# Fitting an antibody Fv to a beetle RNase H

A glutamate on a helix of the target, RNase H from *Popillia japonica*, lay where the antibody's heavy chain (HC) and light chain (LC) both reached the surface. Around it ran helices and strands bearing hydrophobic and basic side chains. All structures and binding effects described here were computed, and none was measured at the bench.

Target sequence: MHIFTDGAKCDSGSGCAIVIPQMEYSCSYALPAESSVFTAEATAIKKALEYILHIDVDKFCIFTDCKSVLMNLENYGYKSSPLIGEILILDYYLKQRRKLVHYIWVKGHSQISGNEAADSLAKAASCETI

Starting Fv: VH: QVQLQQPGTELVKPGASVKLSCKASGYTFTNDYMHWVKQRPGQGLEWIGHINPNNGKTNYNEKFKRMATLTVDKSSSTAYMQLSSLTSEDSAVYYCARAEWLQLQKLDYWGQGTSVTVSS VL: EIQMTQTTSSLSASLGDRVTISCRASQDVHLVLNWYQQKPDGTVKLLIYYAYLLQSGVPSRFSGSGSGTDYSLTISNLEQEDIATYFCQQGYDEPPTFGGGTKLEIK

Co-folded model of the target and the binder:
């Protein structure tokens, strides 16, 4: 099952989104205005994992255009954001439940419709007032 | 530094068993999966299976399920593969390889390989 | 299971050349495609993971490309130390499977 994630920031706020084309599902979240793009991108991945807990499928691909979040997940250490730690705990829990998640970097604007849809939703959510 | 140490050679008679070792160092052994890969001379690579050292859970390629058994010893940070009922088709180099638990199929560090020769 | 094909089993090139090694999957592997280098002494090293990502410590003259069923490894500015056999591997579906390898030789 394929899940596209993205985060965005505008003048007034931050937002993130997930898109699951195979389920015709999308969801977006407004984030605190001070949230960085990195935080928005990582939050999108966390939300994707939380949703995966409730799907009766055992193999998933999460697509992100944010290389830095993936590098931080792979190189977790004492200086890492607590958010990265939360993602790693969720991934560990999913593996114990025999759910495999692949984390895939896609180059930005590669004309992949799911990634473009997630980008549009994240931008819309970032402009919402909290 | 991540290192996986394997013995260089094993000589085995047909029908016998062999237990191959892979000693890990430079990382927390129980955090990451250990994979095993077979390479026959002049042929490609075949995945045998993997083990989660934390809980001992295994997953096998169906082709090897009846002859390969993966185990770990947490106290010595060592992974083992037992191969049973060996034939000449089992003469190969056998690698252990680590995958970081996040990217299960990313085999980022490999042992030197153990050359197993099955001959009468 | 997914079959991986490297139709070129052997390739000769000159120092400084740009070399491209191809890999084809029997079905879409969704970028879950890795490249390994095996030196003549049997030492195996990960080069590229998930189609595009360069493994730490690997020279930037190595790069990956492709999507779907068709993937490539490119070596720019070929060096003597690049004499090896190169394998692709899909990790999308179990069992993970490898291509037959492409042996790179220098003229």
């Amino acid at each position: 099952m394929h899940i596209f994630t993205d985060g965005a920031k505008c003048d007034s706020g931050s937002g993130c989104a997930i898109v699951i084309p195979q389920m015709e599902y999308s969801c977006s979240y407004a984030l605190p205005a001070e949230s960085s793009v990195f935080t928005a991108e990582a939050t999108a991945i966390k939300k994707a994992l939380e949703y995966i807990l409730h799907i009766d499928v055992d193999k998933f691909c999460i697509f992100t255009d944010c290389k830095s979040v993936l590098m931080n997940l792979e190189n977790y250490g004492y200086k890492s954001s607590p958010l990265i730690g939360e993602i790693l705990i969720l991934d560990y829990y999913l593996k114990q439940r025999r759910k495999l998640v692949h984390y895939i970097w896609v180059k930005g604007h590669s004309q992949i419709s799911g990634n473009e849809a997630a980008d549009s939703l994240a931008k819309a959510a970032s402009c919402e007032t909290i | 530094q991540v290192q996986l140490q394997q013995p260089g050679t094993e000589l085995v008679k047909p029908g016998a068993s062999v237990k191959l070792s892979c000693k890990a160092s430079g990382y927390t052994f129980t955090n990451d999966y250990m994979h095993w890969v077979k390479q026959r001379p002049g042929q490609g690579l075949e995945w045998i299976g993997h083990i989660n050292p934390n809980n001992g859970k295994t997953n096998y390629n169906e082709k090897f399920k009846r002859m390969a058994t993966l185990t770990v010893d947490k106290s010595s940070s060592t992974a083992y593969m037992q191969l049973s009922s060996l034939t000449s088709e089992d003469s190969a180099v056998y690698y252990c390889a680590r995958a970081e638990w996040l990217q299960l199929q990313k085999l980022d560090y490999w042992g030197q390989g153990t050359s197993v020769t099955v001959s009468s | 299971e997914i079959q991986m094909t490297q139709t070129t089993s052997s390739l000769s090139a000159s120092l400084g050349d740009r070399v491209t090694i191809s890999c084809r999957a029997s079905q879409d592997v969704h970028l879950v495609l890795n490249w390994y280098q095996q030196k003549p002494d049997g030492t195996v090293k990960l080069l590229i993971y998930y189609a595009y990502l360069l493994q730490s410590g690997v020279p930037s003259r190595f790069s990956g490309s492709g999507s779907g069923t068709d993937y490539s490894l490119t070596i720019s500015n070929l060096e003597q130390e690049d004499i090896a056999t190169y394998f692709c591997q899909q990790g999308y579906d179990e069992p993970p499977t490898f291509g037959g390898g492409t042996k790179l030789e220098i003229k």

Numbering is sequential along each chain, and residues without an HC or LC prefix belong to the target. Each candidate was compared with the parent sequence, the best design up to that point.

## 1. LC Tyr49

The first candidate had serine in place of LC Tyr49, a framework residue that lay against Glu74 and hydrogen-bonded to it. The variant was predicted to be strongly affinity-lowering. No reliable binding arrangement emerged, probably because serine was too short to reach the glutamate.

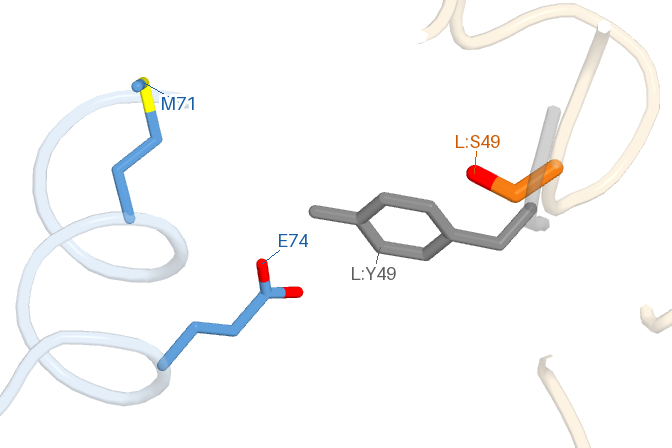
Serine in place of LC Tyr49 near Met71 and Glu74, with the old side chain gray, the new one orange and target residues blue. In every panel, a dashed line is a polar contact in that particular model; the description keeps to bonds found in a majority of the models.

## 2. LC Gly91

Leucine was put in place of LC Gly91, which grazed His102 from CDR-L3. With this replacement, the modelled interaction was severely undermined. The complex became uncertain, suggesting little room for a side chain.

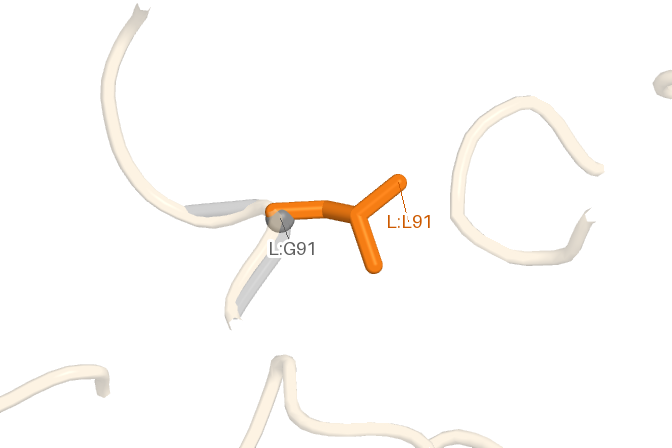
Leucine in place of LC Gly91, overlaid on the parent's pose, with no target residue near enough to draw.

## 3. HC Leu102

This candidate carried phenylalanine in place of HC Leu102, a CDR-H3 residue nestled against Leu73, Glu74 and Tyr103. Contact with the target was expected to weaken greatly. The Fv could not be placed with confidence, and the rigid ring may have been too bulky.

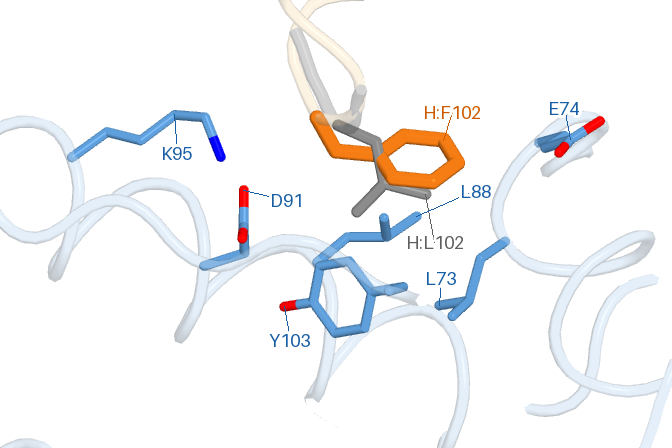
Phenylalanine in place of HC Leu102 among Leu73, Glu74, Leu88, Asp91, Lys95 and Tyr103.

## 4. LC Tyr92

Valine stood in place of LC Tyr92, which touched Cys61 and made a backbone hydrogen bond to Lys59. The prediction marked this CDR-L3 variant as sharply affinity-lowering. Its binding geometry was unresolved. Valine retained the backbone groups, so the missing ring or an altered loop shape was the likelier cause.

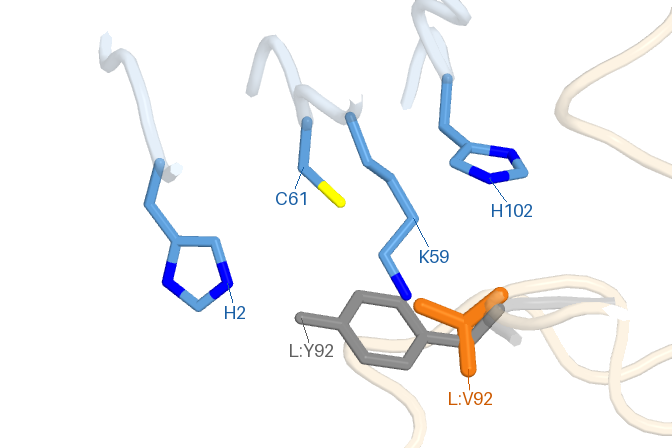
Valine in place of LC Tyr92, overlaid on the parent's pose beside His2, Lys59, Cys61 and His102.

## 5. LC Tyr50

Arginine was introduced in place of LC Tyr50, a CDR-L2 residue that hydrogen-bonded to His102 and covered Tyr103 and Ile104. Owing to this change, the predicted interaction was badly undermined. No dependable complex was found. A flexible cation was presumably a poor substitute for a flat ring on this strand.

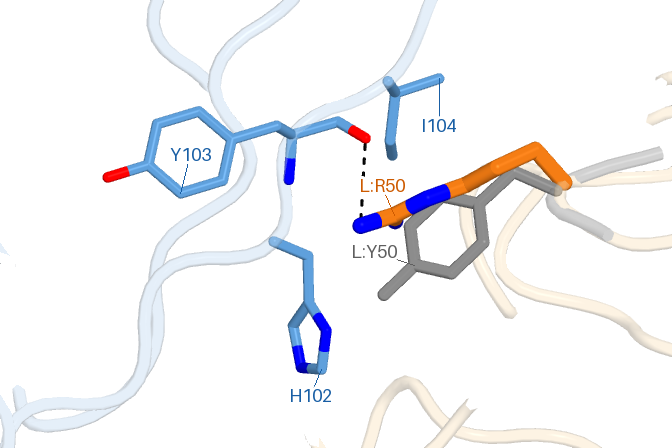
Arginine in place of LC Tyr50 beside His102, Tyr103 and Ile104.

## 6. LC Asp93

Here tyrosine appeared in place of LC Asp93, the CDR-L3 salt-bridge partner of Lys59. Once it was applied, modelled binding weakened greatly. The docking was uncertain, plausibly because neutral tyrosine could not balance the lysine's charge.

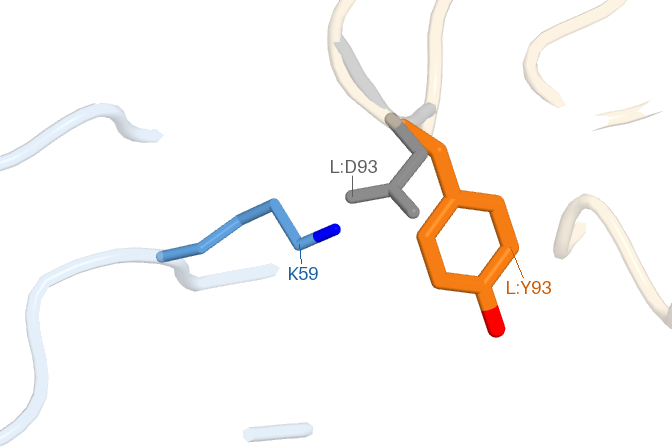
Tyrosine in place of LC Asp93, overlaid on the parent's pose near Lys59.

## 7. LC Gly91

Asparagine was tested in place of LC Gly91, at the fringe of His102. This variant was computed to be strongly affinity-lowering and gave no trustworthy complex. Since polar and nonpolar side chains had fared alike, the loop probably depended on glycine's small size or backbone freedom.

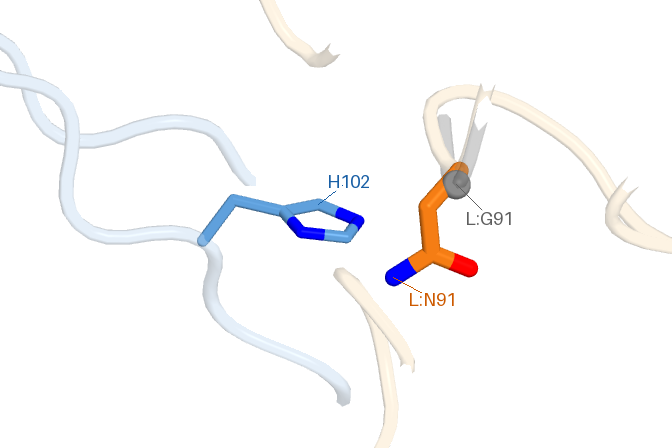
Asparagine in place of LC Gly91, overlaid on the parent's pose near His102.

## 8. LC Val32

The candidate had isoleucine in place of LC Val32, which rested on His102 and Ile104 from CDR-L1. The replacement heavily undermined the predicted interaction. The Fv's position became doubtful, hinting that even an extra methylene crowded this spot.

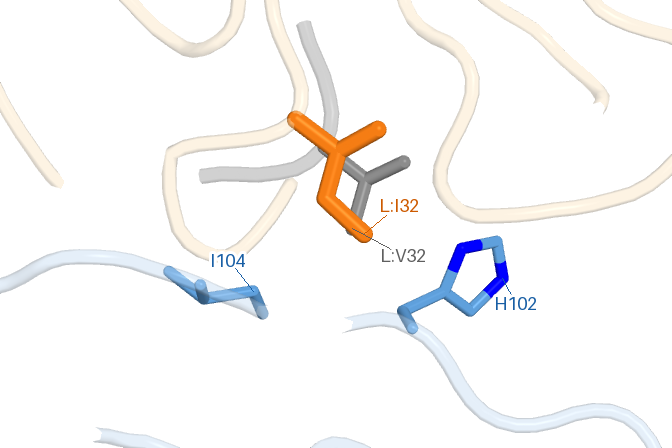
Isoleucine in place of LC Val32 against His102 and Ile104.

## 9. HC Tyr33

Phenylalanine in place of HC Tyr33 removed a hydroxyl from a CDR-H1 residue that only brushed Lys95. Contact with the target was expected to weaken greatly. No convincing arrangement was obtained, and the original light touch did not explain so large an effect.

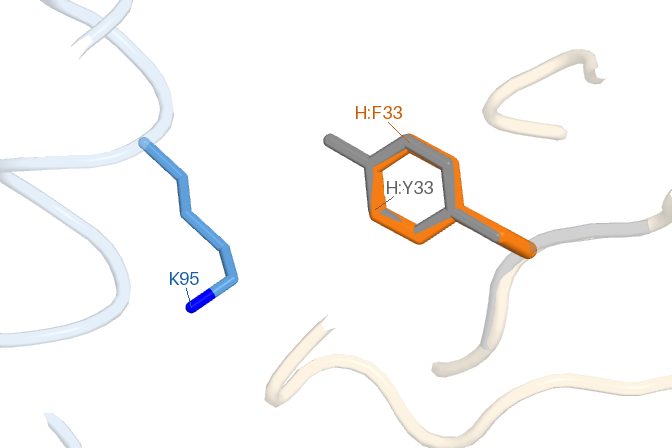
Phenylalanine in place of HC Tyr33, overlaid on the parent's pose near Lys95.

## 10. HC Lys57

Asparagine was put in place of HC Lys57, whose positive charge in CDR-H2 lay close to Arg98. The variant was predicted to be affinity-enhancing and became the parent sequence. HC Asn57 hydrogen-bonded to Arg98, and LC Tyr50 gained packing against His102. Exchanging a repelling charge for a neutral hydrogen-bond acceptor was the likely benefit.

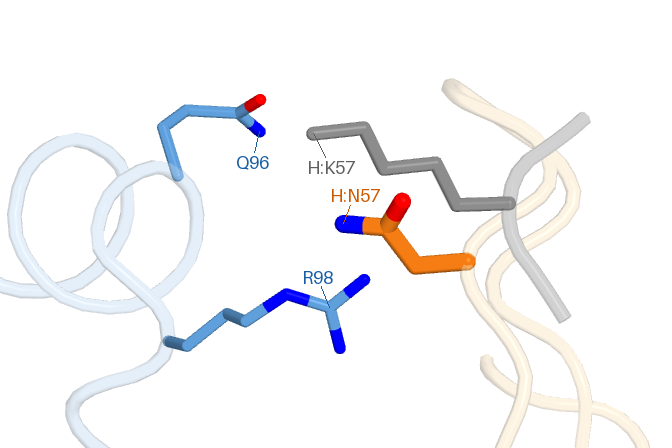
Asparagine in place of HC Lys57 near Gln96 and Arg98.

## 11. LC Tyr49

The new parent received arginine in place of LC Tyr49, the ring hydrogen-bonded to Glu74. As a result, the computed interaction was undermined. Arginine lay along Glu74 and formed a salt bridge, while HC Leu102 reached Asp91 and LC Asp93 paired with Lys59. However, HC Asn57 lost its bond to Arg98, and HC Gln103 lost its packing and backbone bond with Tyr103. Together with the serine result, this suggested that tyrosine's shape helped seat the interface.

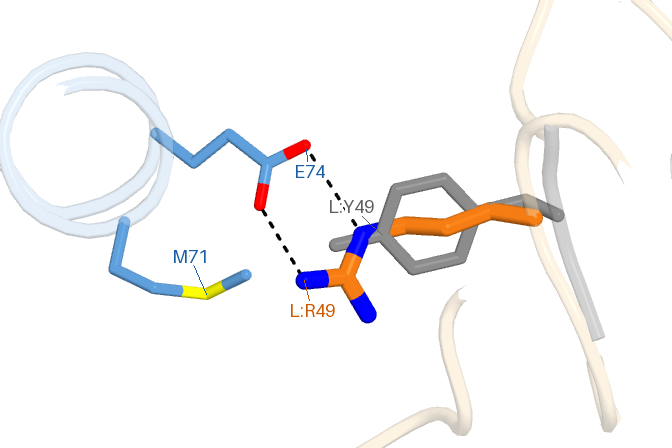
Arginine in place of LC Tyr49 near Met71 and Glu74.

## 12. HC Leu102

Phenylalanine in place of HC Leu102 was tried again, now alongside HC Asn57, at the patch formed by Leu73, Glu74 and Tyr103. Predicted binding weakened greatly. This time a complex was resolved: the ring kept those neighbors and added Leu88, and LC Asp93 paired with Lys59. Yet HC Gln103 came away from Tyr103, and the HC Asn57 bond to Arg98 disappeared. The larger residue seemingly gained surface by displacing other contacts.

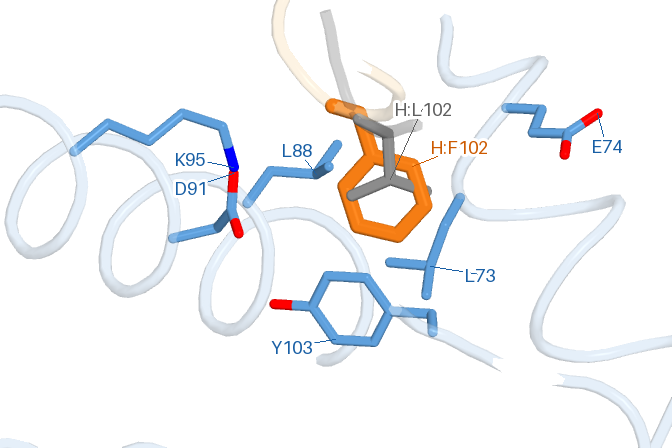
Phenylalanine in place of HC Leu102, surrounded by Leu73, Glu74, Leu88, Asp91, Lys95 and Tyr103.

## 13. HC Leu102

Valine in place of HC Leu102 shortened the side chain facing Leu73, Glu74 and Tyr103. The model classed this variant as strongly affinity-lowering and offered no secure placement. With both larger and smaller residues disfavored, the patch appeared matched to leucine's size and shape.

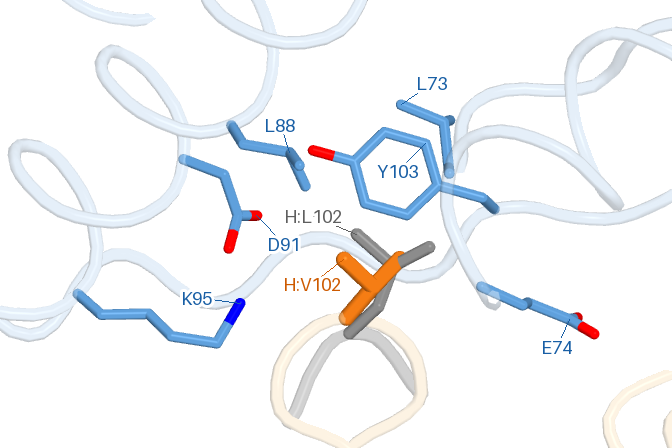
Valine in place of HC Leu102 among Leu73, Glu74, Leu88, Asp91, Lys95 and Tyr103.

## 14. LC Leu31

This candidate had methionine in place of LC Leu31, a CDR-L1 residue leaning on Ile104. Because of it, the modelled interaction was undermined. Methionine left Ile104 for Phe63 and Val106, where its flexible chain perhaps fitted less snugly.

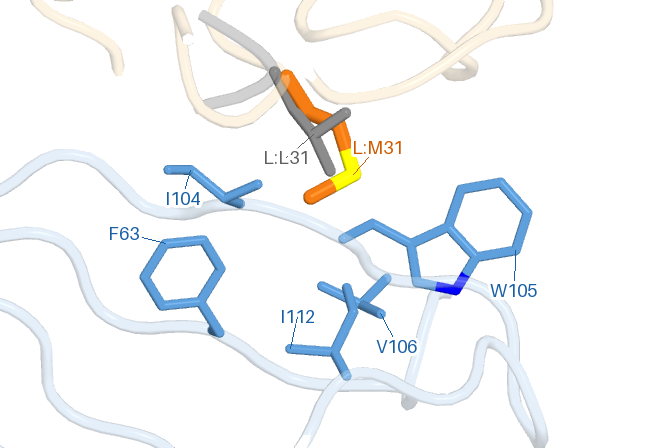
Methionine in place of LC Leu31 near Phe63, Ile104, Trp105, Val106 and Ile112.

## 15. LC Leu53

Methionine was put in place of LC Leu53, which met Lys67, Met71 and Trp105 from CDR-L2. Contact with the target was expected to strengthen, and the candidate became the parent sequence. Methionine kept Lys67 and Trp105 but gave up Met71, while LC Tyr50 slipped off Tyr103. These losses did not explain the gain, although an unbranched chain may have settled more easily against lysine and tryptophan.

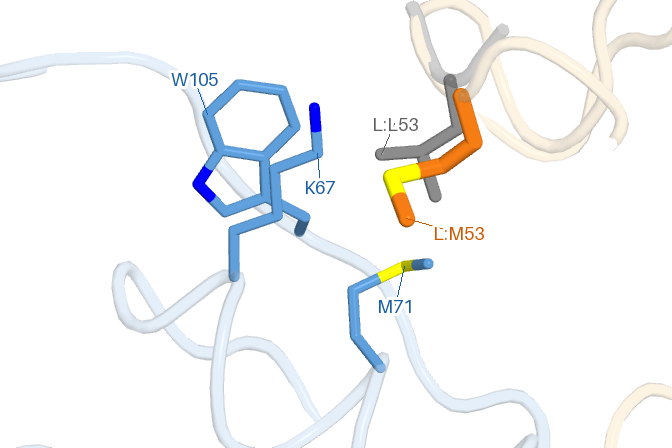
Methionine in place of LC Leu53 beside Lys67, Met71 and Trp105.

## 16. LC Leu31

Valine was tested in place of LC Leu31, the neighbor of Ile104. The variant was predicted to be affinity-lowering. Valine still touched Ile104, HC Gln103 settled against Glu74 and LC Tyr50 regained Tyr103, but LC Tyr52 lost Lys107. As with methionine, hydrophobicity alone seemed insufficient without leucine's particular reach and branching.

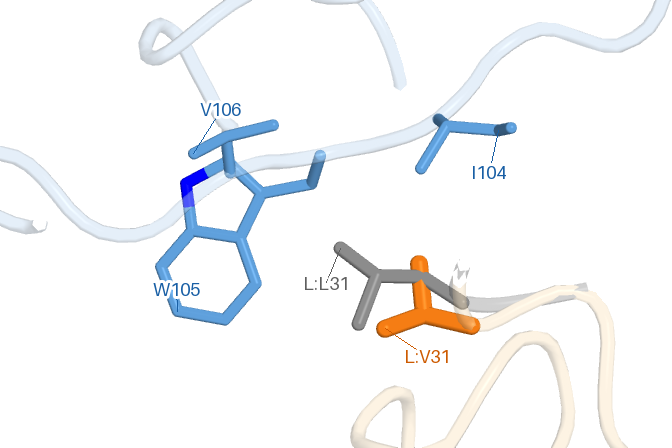
Valine in place of LC Leu31 near Ile104, Trp105 and Val106.

## What the target favored

The best design was candidate 15, which carried asparagine in place of HC Lys57 and methionine in place of LC Leu53. Its predicted binding was far better than that of the starting Fv, although its interface was modelled with only moderate confidence.

Final Fv: VH: QVQLQQPGTELVKPGASVKLSCKASGYTFTNDYMHWVKQRPGQGLEWIGHINPNNGNTNYNEKFKRMATLTVDKSSSTAYMQLSSLTSEDSAVYYCARAEWLQLQKLDYWGQGTSVTVSS VL: EIQMTQTTSSLSASLGDRVTISCRASQDVHLVLNWYQQKPDGTVKLLIYYAYMLQSGVPSRFSGSGSGTDYSLTISNLEQEDIATYFCQQGYDEPPTFGGGTKLEIK

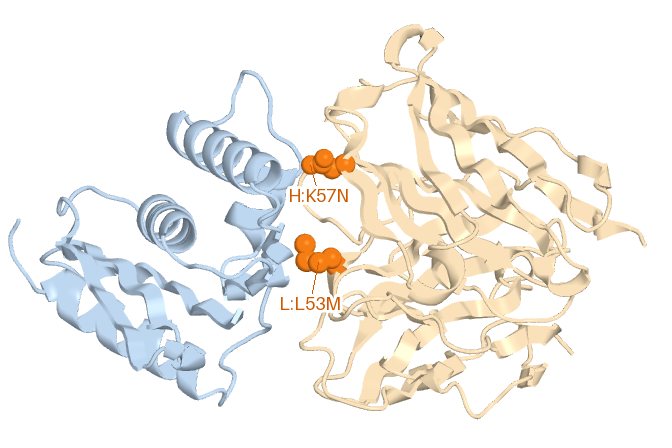
The final complex, with the target pale blue, the binder pale orange and the replaced side chains as orange spheres.

The predictions favored surrounding Glu74 with tyrosine at LC 49 and leucine at HC 102, joined by a salt bridge from HC Lys106 and a hydrogen bond from HC Gln103. Along the strand from His102 to Trp105, they favored closely fitted aromatic and aliphatic residues: LC Leu31, LC Val32, LC Tyr50 and LC Met53. HC Trp101 lay against Tyr92 and Lys95, though it was never varied. CDR-L3 did best with glycine at LC 91, tyrosine at LC 92 and aspartate at LC 93, opposite Lys59.

Near Arg98, a neutral side chain was preferred at HC 57. Its hydrogen bond was absent from the final model, so relief of repulsion may have mattered more. The changes to avoid, by these predictions, were a positive charge at that position, arginine in place of LC Tyr49 or LC Tyr50, loss of the HC Tyr33 hydroxyl, and resizing of the fitted residues at HC 102, LC 31 and LC 32.